# Reading the interface between a minibinder and NsrR

The target is NsrR, a helix-turn-helix transcriptional repressor from Fusobacterium. The site is built mostly from helices, with a few loops between them, and offers a long hydrophobic surface bordered by charged side chains.

Target sequence: MRIKNEIEYVIRILLYLTKYGENRIVSSNEISDAENIPHLFSLRILKKLEKAGLVKIYKGARGGYQLTKPSEEITLRDAVETIEPVICIKDCLGNLEACNLRKGDCAVHRAFNGIQREFIRALESRNFKELAEETYHDD

The binder is a 72-residue miniprotein that lays two helices along this surface.

Starting binder: SRKARRRREMREILRILQETYERMERLARILERFLGRPGRKVADQLKDRFARVARIILRELAEIEAALRRMN

All structures and binding outcomes here come from computational prediction, and none was measured in an experiment.

In the starting design, binder helix 1 runs from I13, beside target L96, V108 and F112, to L35, beside target L76 and L131. Helix 2 travels back, setting L46, F50, V53 and I57 against the target helix that carries A111, I115 and F119. Each mutant is made from the best design so far and compared with it, and mutations always refer to the binder.

## E60A

With E60A, the modelled interaction gets weaker. Binder E60 sits on helix 2 against target A107, and alanine removes both its reach and its negative charge. The mutant cannot be placed on the target with confidence, so its contacts cannot tell us which loss matters. E60 stays.

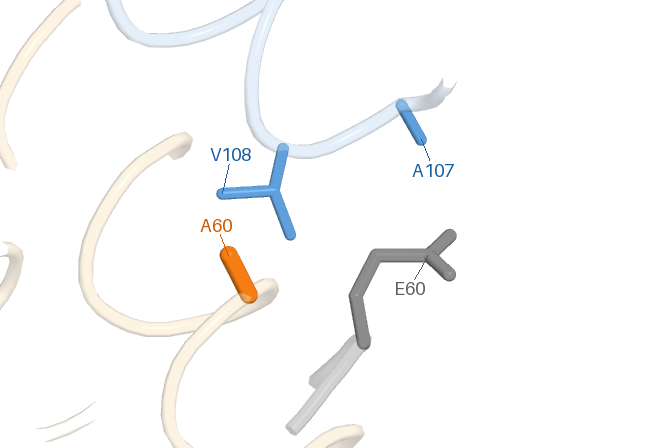
E60A laid onto the earlier pose, with the old side chain in gray, the new one in orange, and target A107 and V108 in blue. Throughout, dashed lines are the polar contacts of just the one model drawn; a bond that most other predictions lack is treated as absent in the text.

## V53H

V53H makes the modelled interaction much stronger. On helix 2, valine touches target A111 and I115, while histidine keeps both and also reaches G114. Glycine has no side chain and leaves a hollow in a helix surface, which the flat histidine ring may cover better than a short valine can.

Helix 1 contacts shift too. Binder R26 gains a salt bridge to target E84, and binder R23 and L27 meet target F119, while binder I30, L31 and L35 each lose a contact. The benefit may therefore extend beyond the local fit. H53 is carried forward.

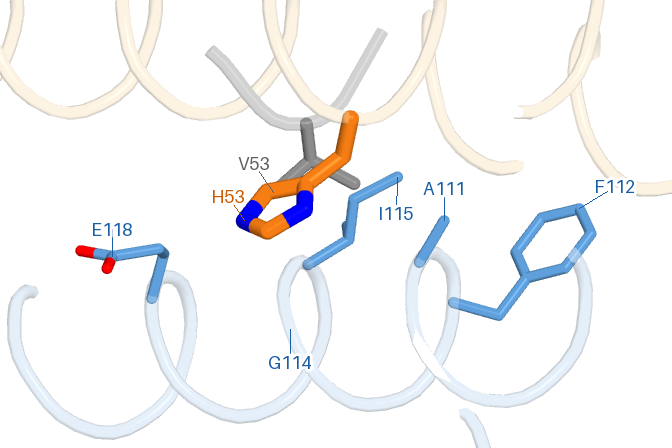
V53H beside target A111, F112, G114, I115 and E118.

## G36T

The modelled interaction becomes much weaker with G36T. Neither residue makes a lasting target contact from this position, in the loop joining the binder's helices. Elsewhere, binder T20 and R23 lose target F119 and binder L27 loses target L123, although binder I13 gains target L101.

Glycine can adopt backbone angles that are costly for a β-branched residue such as threonine. A plausible reading is that the mutation strains the turn and changes how helix 1 sits. G36 is kept.

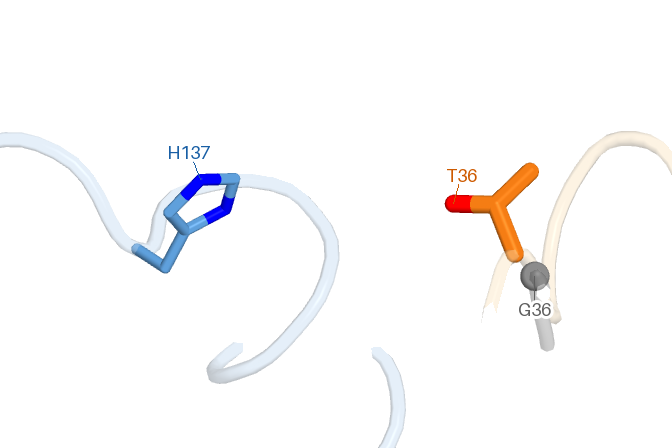
G36T in the binder's loop, with target H137.

## R6I

R6I strengthens the modelled interaction. Arginine, near the start of helix 1, has no consistent partner on the target, whereas isoleucine nestles against target E97, A98 and L101. Binder R2 also gains a salt bridge to target E97. A compact hydrophobic side chain probably suits the alanine and leucine of this patch better than a flexible, charged one. I6 joins H53 in the best design so far.

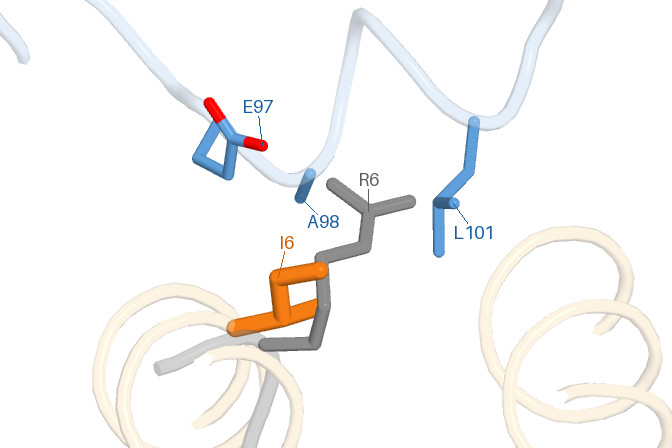
R6I with target E97, A98 and L101.

## A67I

A67I leaves the modelled interaction about the same. Alanine, late in helix 2, already touches target L101, and isoleucine finds no additional partner. The extra hydrophobic bulk seems to have little more to cover, and A67 stays.

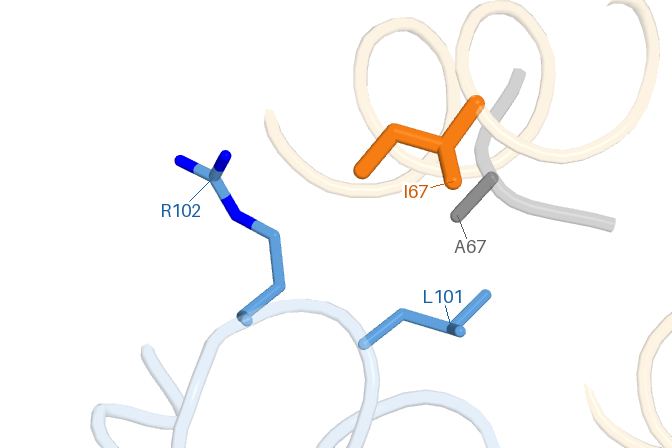
A67I near target L101 and R102.

## F34V

With F34V, the modelled interaction gets stronger. Both side chains contact target E8, I11 and R12 from the end of helix 1, so the immediate partners do not explain the gain. Further away, binder I30 meets target E8 and binder R49 hydrogen-bonds to the backbone of target E118, while binder V42 loses target A122.

The smaller valine may let the helices settle more comfortably than the aromatic ring does. V34 is carried forward with I6 and H53.

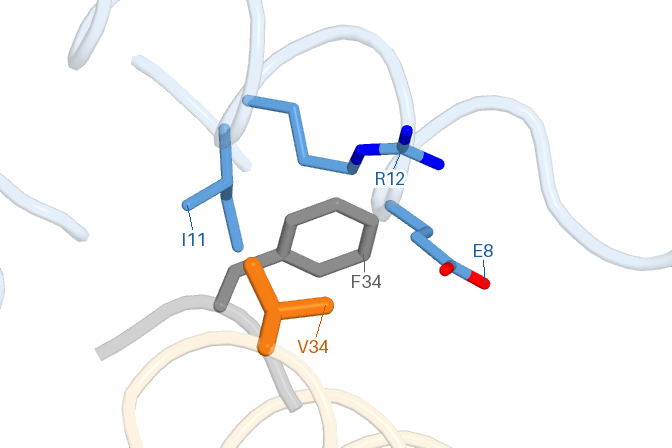
F34V with target E8, I11 and R12, the old binder laid onto the new pose.

## E63A

Little changes in the modelled interaction with E63A. The helix 2 glutamate forms a salt bridge with target R102; alanine still touches that arginine but cannot pair with its charge. Exposed salt bridges often contribute little because water solvates the separated charges well, which may be the case here. The mutation is not kept.

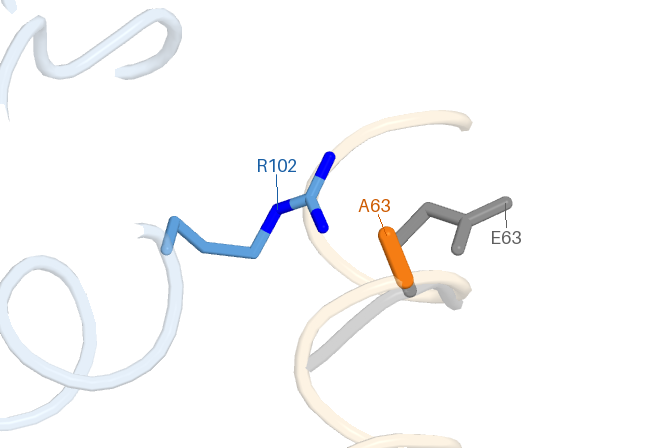
E63A beside target R102.

## R26N

R26N has no clear effect on the modelled interaction. This helix 1 position gives up its salt bridge to target E84, and the asparagine rests against target K4. Binder R23 now pairs with target E84, which may compensate, while binder R49 loses its hydrogen bond to the target backbone. R26 remains.

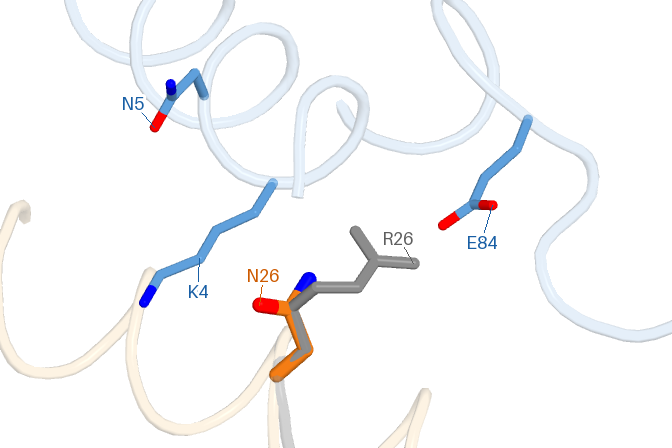
R26N with target K4, N5 and E84.

## R23E

The modelled interaction holds steady under the charge reversal R23E. From the middle of helix 1, arginine donates a hydrogen bond to the backbone of target P85. Glutamate cannot do so and touches target M1 instead. Binder L27, I30 and V34 also lose contact with target V80, I7 and R12, respectively. The contacts do not show why these losses cost so little. The design keeps R23.

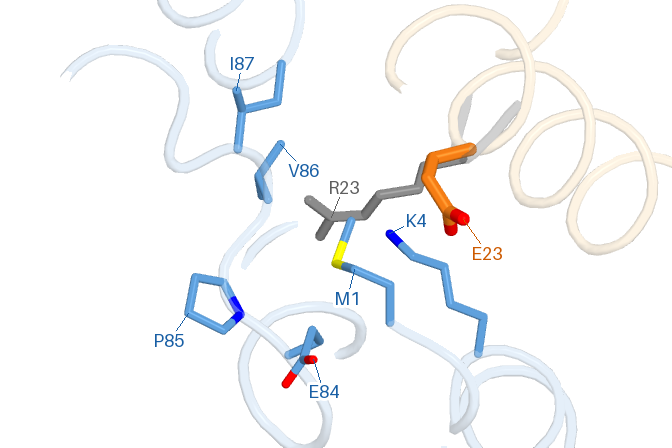
R23E among target M1, K4, E84, P85, V86 and I87.

## A67S

A67S neither strengthens nor weakens the modelled interaction appreciably. Serine touches target L101 just as alanine does. Elsewhere, binder R23 pairs with target E84 and binder V34 loses target R12. Since a small polar residue and isoleucine fare alike here, the position is probably only partly buried. Alanine is retained.

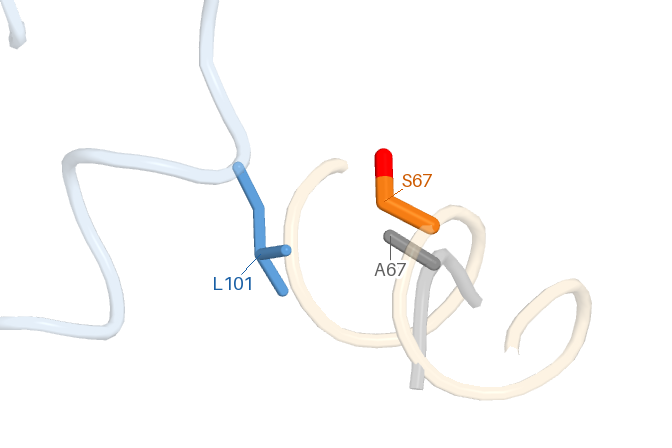
A67S next to target L101.

## R2Y

With R2Y, the modelled interaction is essentially unchanged. At the tip of helix 1, a salt bridge to target E97 gives way to tyrosine contacts with target E97 and L101. Binder A67 and M71 lose that same leucine, so one contact may simply replace others. Binder R23 gains a salt bridge to target E84, but binder R49 approaches the like charge of target R121. The mutation is set aside.

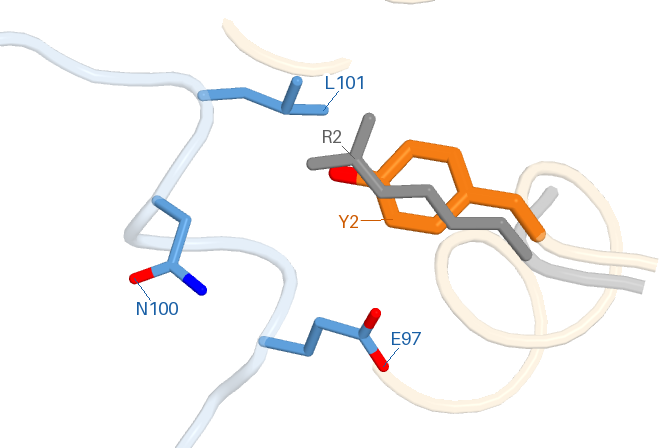
R2Y with target E97, N100 and L101.

## L31Y

L31Y weakens the modelled interaction sharply. The helix 1 leucine lies against target L76, and tyrosine touches target I11 and L123 as well. However, binder L27 loses target L123, and binder R49 loses its hydrogen bond to the target E118 backbone and sits close to target R121. Binder L46 gains target A122.

The likely trouble is that a large ring with a polar hydroxyl crowds a hydrophobic space that leucine already fits. Touching more residues does not guarantee a better fit. L31 stays.

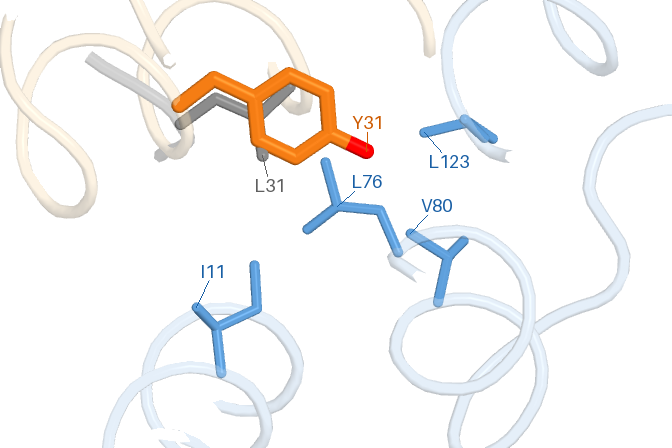
L31Y among target I11, L76, V80 and L123.

## M24W

The modelled interaction gets weaker with M24W. Both residues meet target F119 from the middle of helix 1, and the only other change is a new contact between binder L46 and target A122, so the contacts offer no clear cause. Flexible methionine may mould itself to the phenylalanine in a way that bulky, rigid tryptophan cannot. M24 is kept.

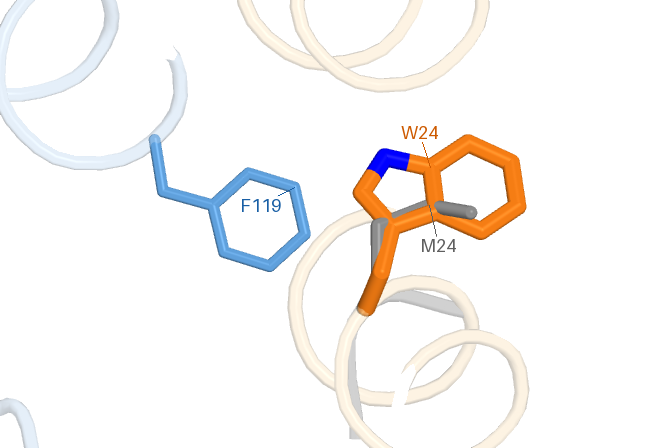
M24W beside target F119.

## R5Y

R5Y makes little difference to the modelled interaction. Arginine only grazes target E97 from early in helix 1. Tyrosine makes fuller contact with it, while binder V34 loses target R12. An aromatic ring probably gains little from lying against a charged glutamate, and R5 remains.

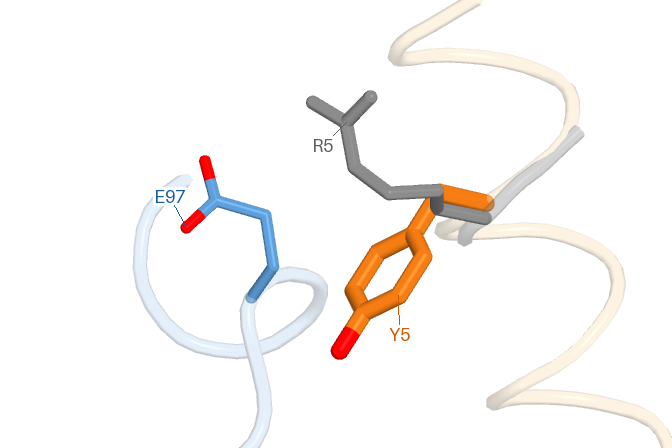
R5Y near target E97.

## A67V

After A67V, the modelled interaction is much as before. Valine touches target L101, and nothing shifts elsewhere. Alanine, serine, valine and isoleucine all perform similarly, which suggests an edge position that is insensitive to these differences in size and polarity. A67 again stays.

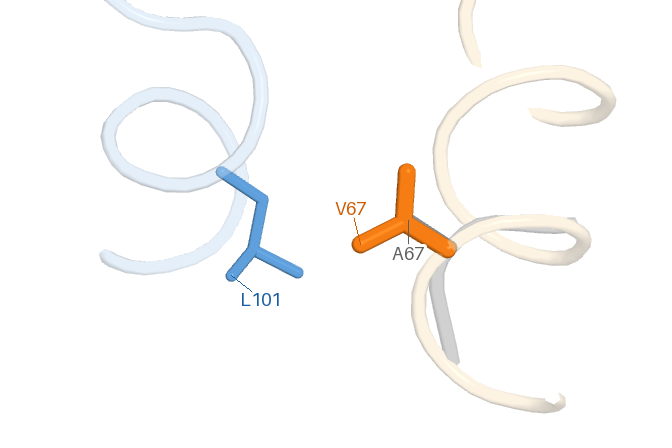
A67V with target L101.

## R2K

R2K keeps the modelled interaction at about the same strength. Lysine preserves the positive charge but only brushes target E97, where arginine forms a salt bridge. Together with R2Y, this suggests that the bridge is dispensable. Lysine is not carried forward.

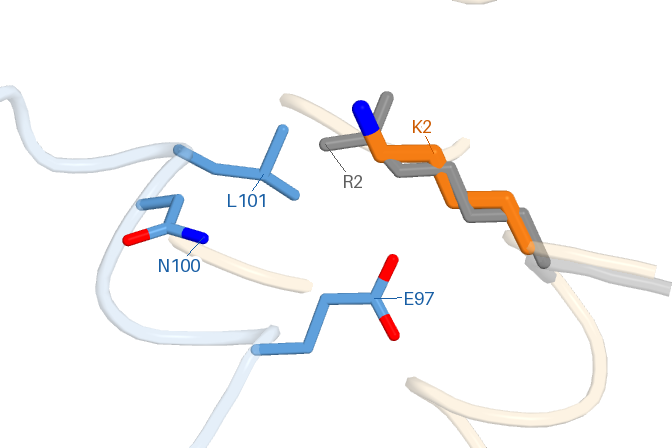
R2K near target E97, N100 and L101.

## I57E

With I57E, the modelled interaction gets far weaker. Isoleucine on helix 2 contacts target A111 and F112, and glutamate keeps only A111. Putting a carboxylate in this hydrophobic patch probably strips it of water without supplying an opposite charge.

The disturbance reaches helix 1, where binder R2 loses its salt bridge and binder I6 loses target E97 and A98. Binder R49 also nears target R121, and new contacts by binder R23 and L46 evidently do not make up the difference. I57 is retained.

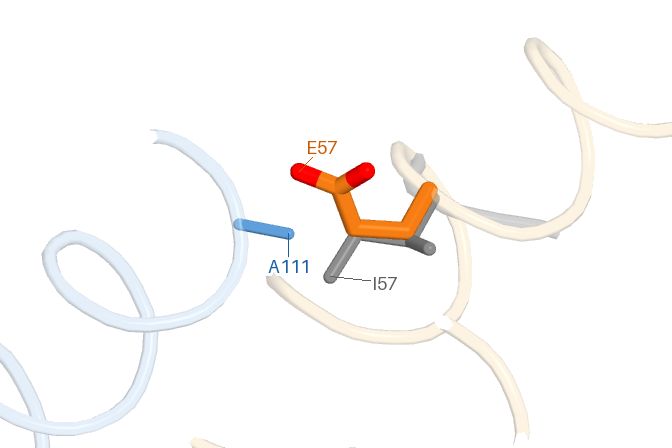
I57E with target A111, the old binder laid onto the new pose.

## I16T

The modelled interaction is roughly unchanged by I16T. Isoleucine on helix 1 touches target C92, L93 and F112, whereas the smaller, more polar threonine keeps only F112. Far away, binder V42 gains target R126. Threonine's similar branched shape may preserve enough of the fit, or the lost contacts may contribute little. I16 stays.

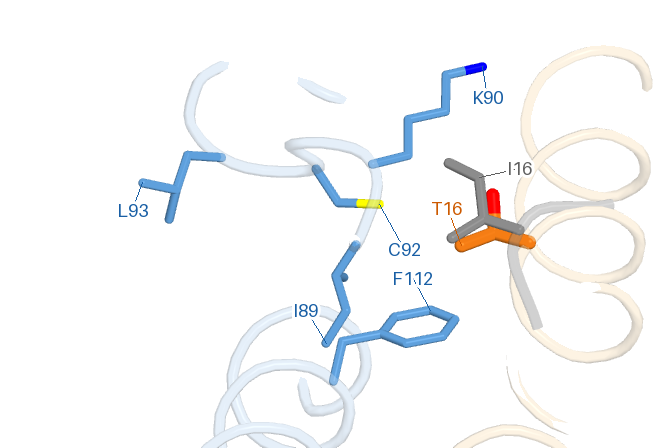
I16T among target I89, K90, C92, L93 and F112.

## R26A

R26A leaves the modelled interaction about where it is. Like asparagine, alanine gives up the salt bridge to target E84 and touches target K4. This time binder R23 forms no replacement bridge, so the simplest inference from both mutants is that the charge pair adds little. R26 is kept.

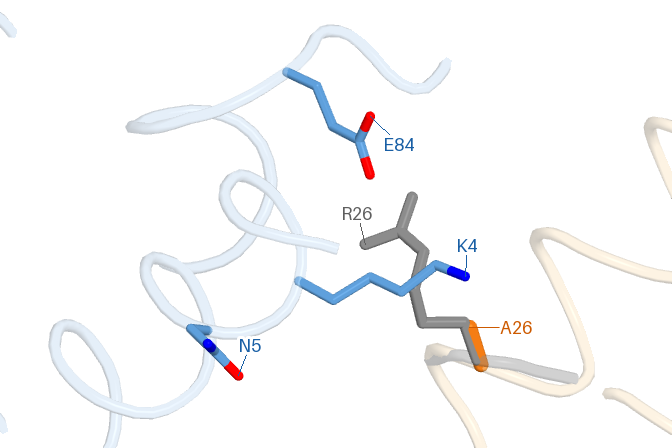
R26A with target K4, N5 and E84.

## R6I/F34V/V53H

The best design of the series carries R6I/F34V/V53H. Its modelled interaction is much stronger than that of the starting design, and its interface is predicted with confidence.

Final binder: SRKARIRREMREILRILQETYERMERLARILERVLGRPGRKVADQLKDRFARHARIILRELAEIEAALRRMN

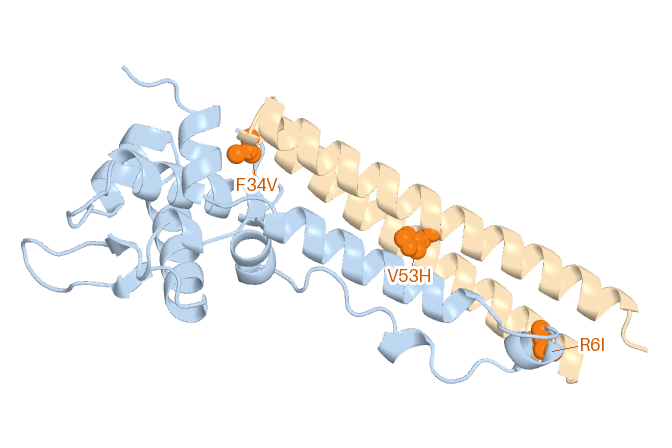
The whole final complex, with the target in pale blue, the binder in pale orange and the R6I/F34V/V53H side chains as orange spheres.

## What NsrR wants from a binder

The predictions favor a continuous hydrophobic face across both helices. Binder I13, L17 and I57 gather around target F112; binder M24, L46 and F50 meet target F119; and binder L27, L31 and L35 cover the patch around target L76, V80 and L123. Of these, only positions 24, 31 and 57 are tested by mutation, and they favor methionine, leucine and isoleucine over the single alternative tried at each.

Around that core, the predictions favor histidine at binder position 53, across target A111, G114 and I115, which gives the largest gain. They also favor a hydrophobic isoleucine at 6, by target A98 and L101, and compact valine over phenylalanine at 34. Binder G36 is worth keeping in the turn, as is E60, which pairs with target R102 in the final model.

Binder positions 2, 5, 16, 23, 26, 63 and 67 tolerate the substitutions tried, one at a time, even where a salt bridge disappears. The changes to avoid, according to the predictions, are large aromatic rings at 24 and 31, a negative charge at 57, a β-branched threonine at 36, and trimming E60 to alanine.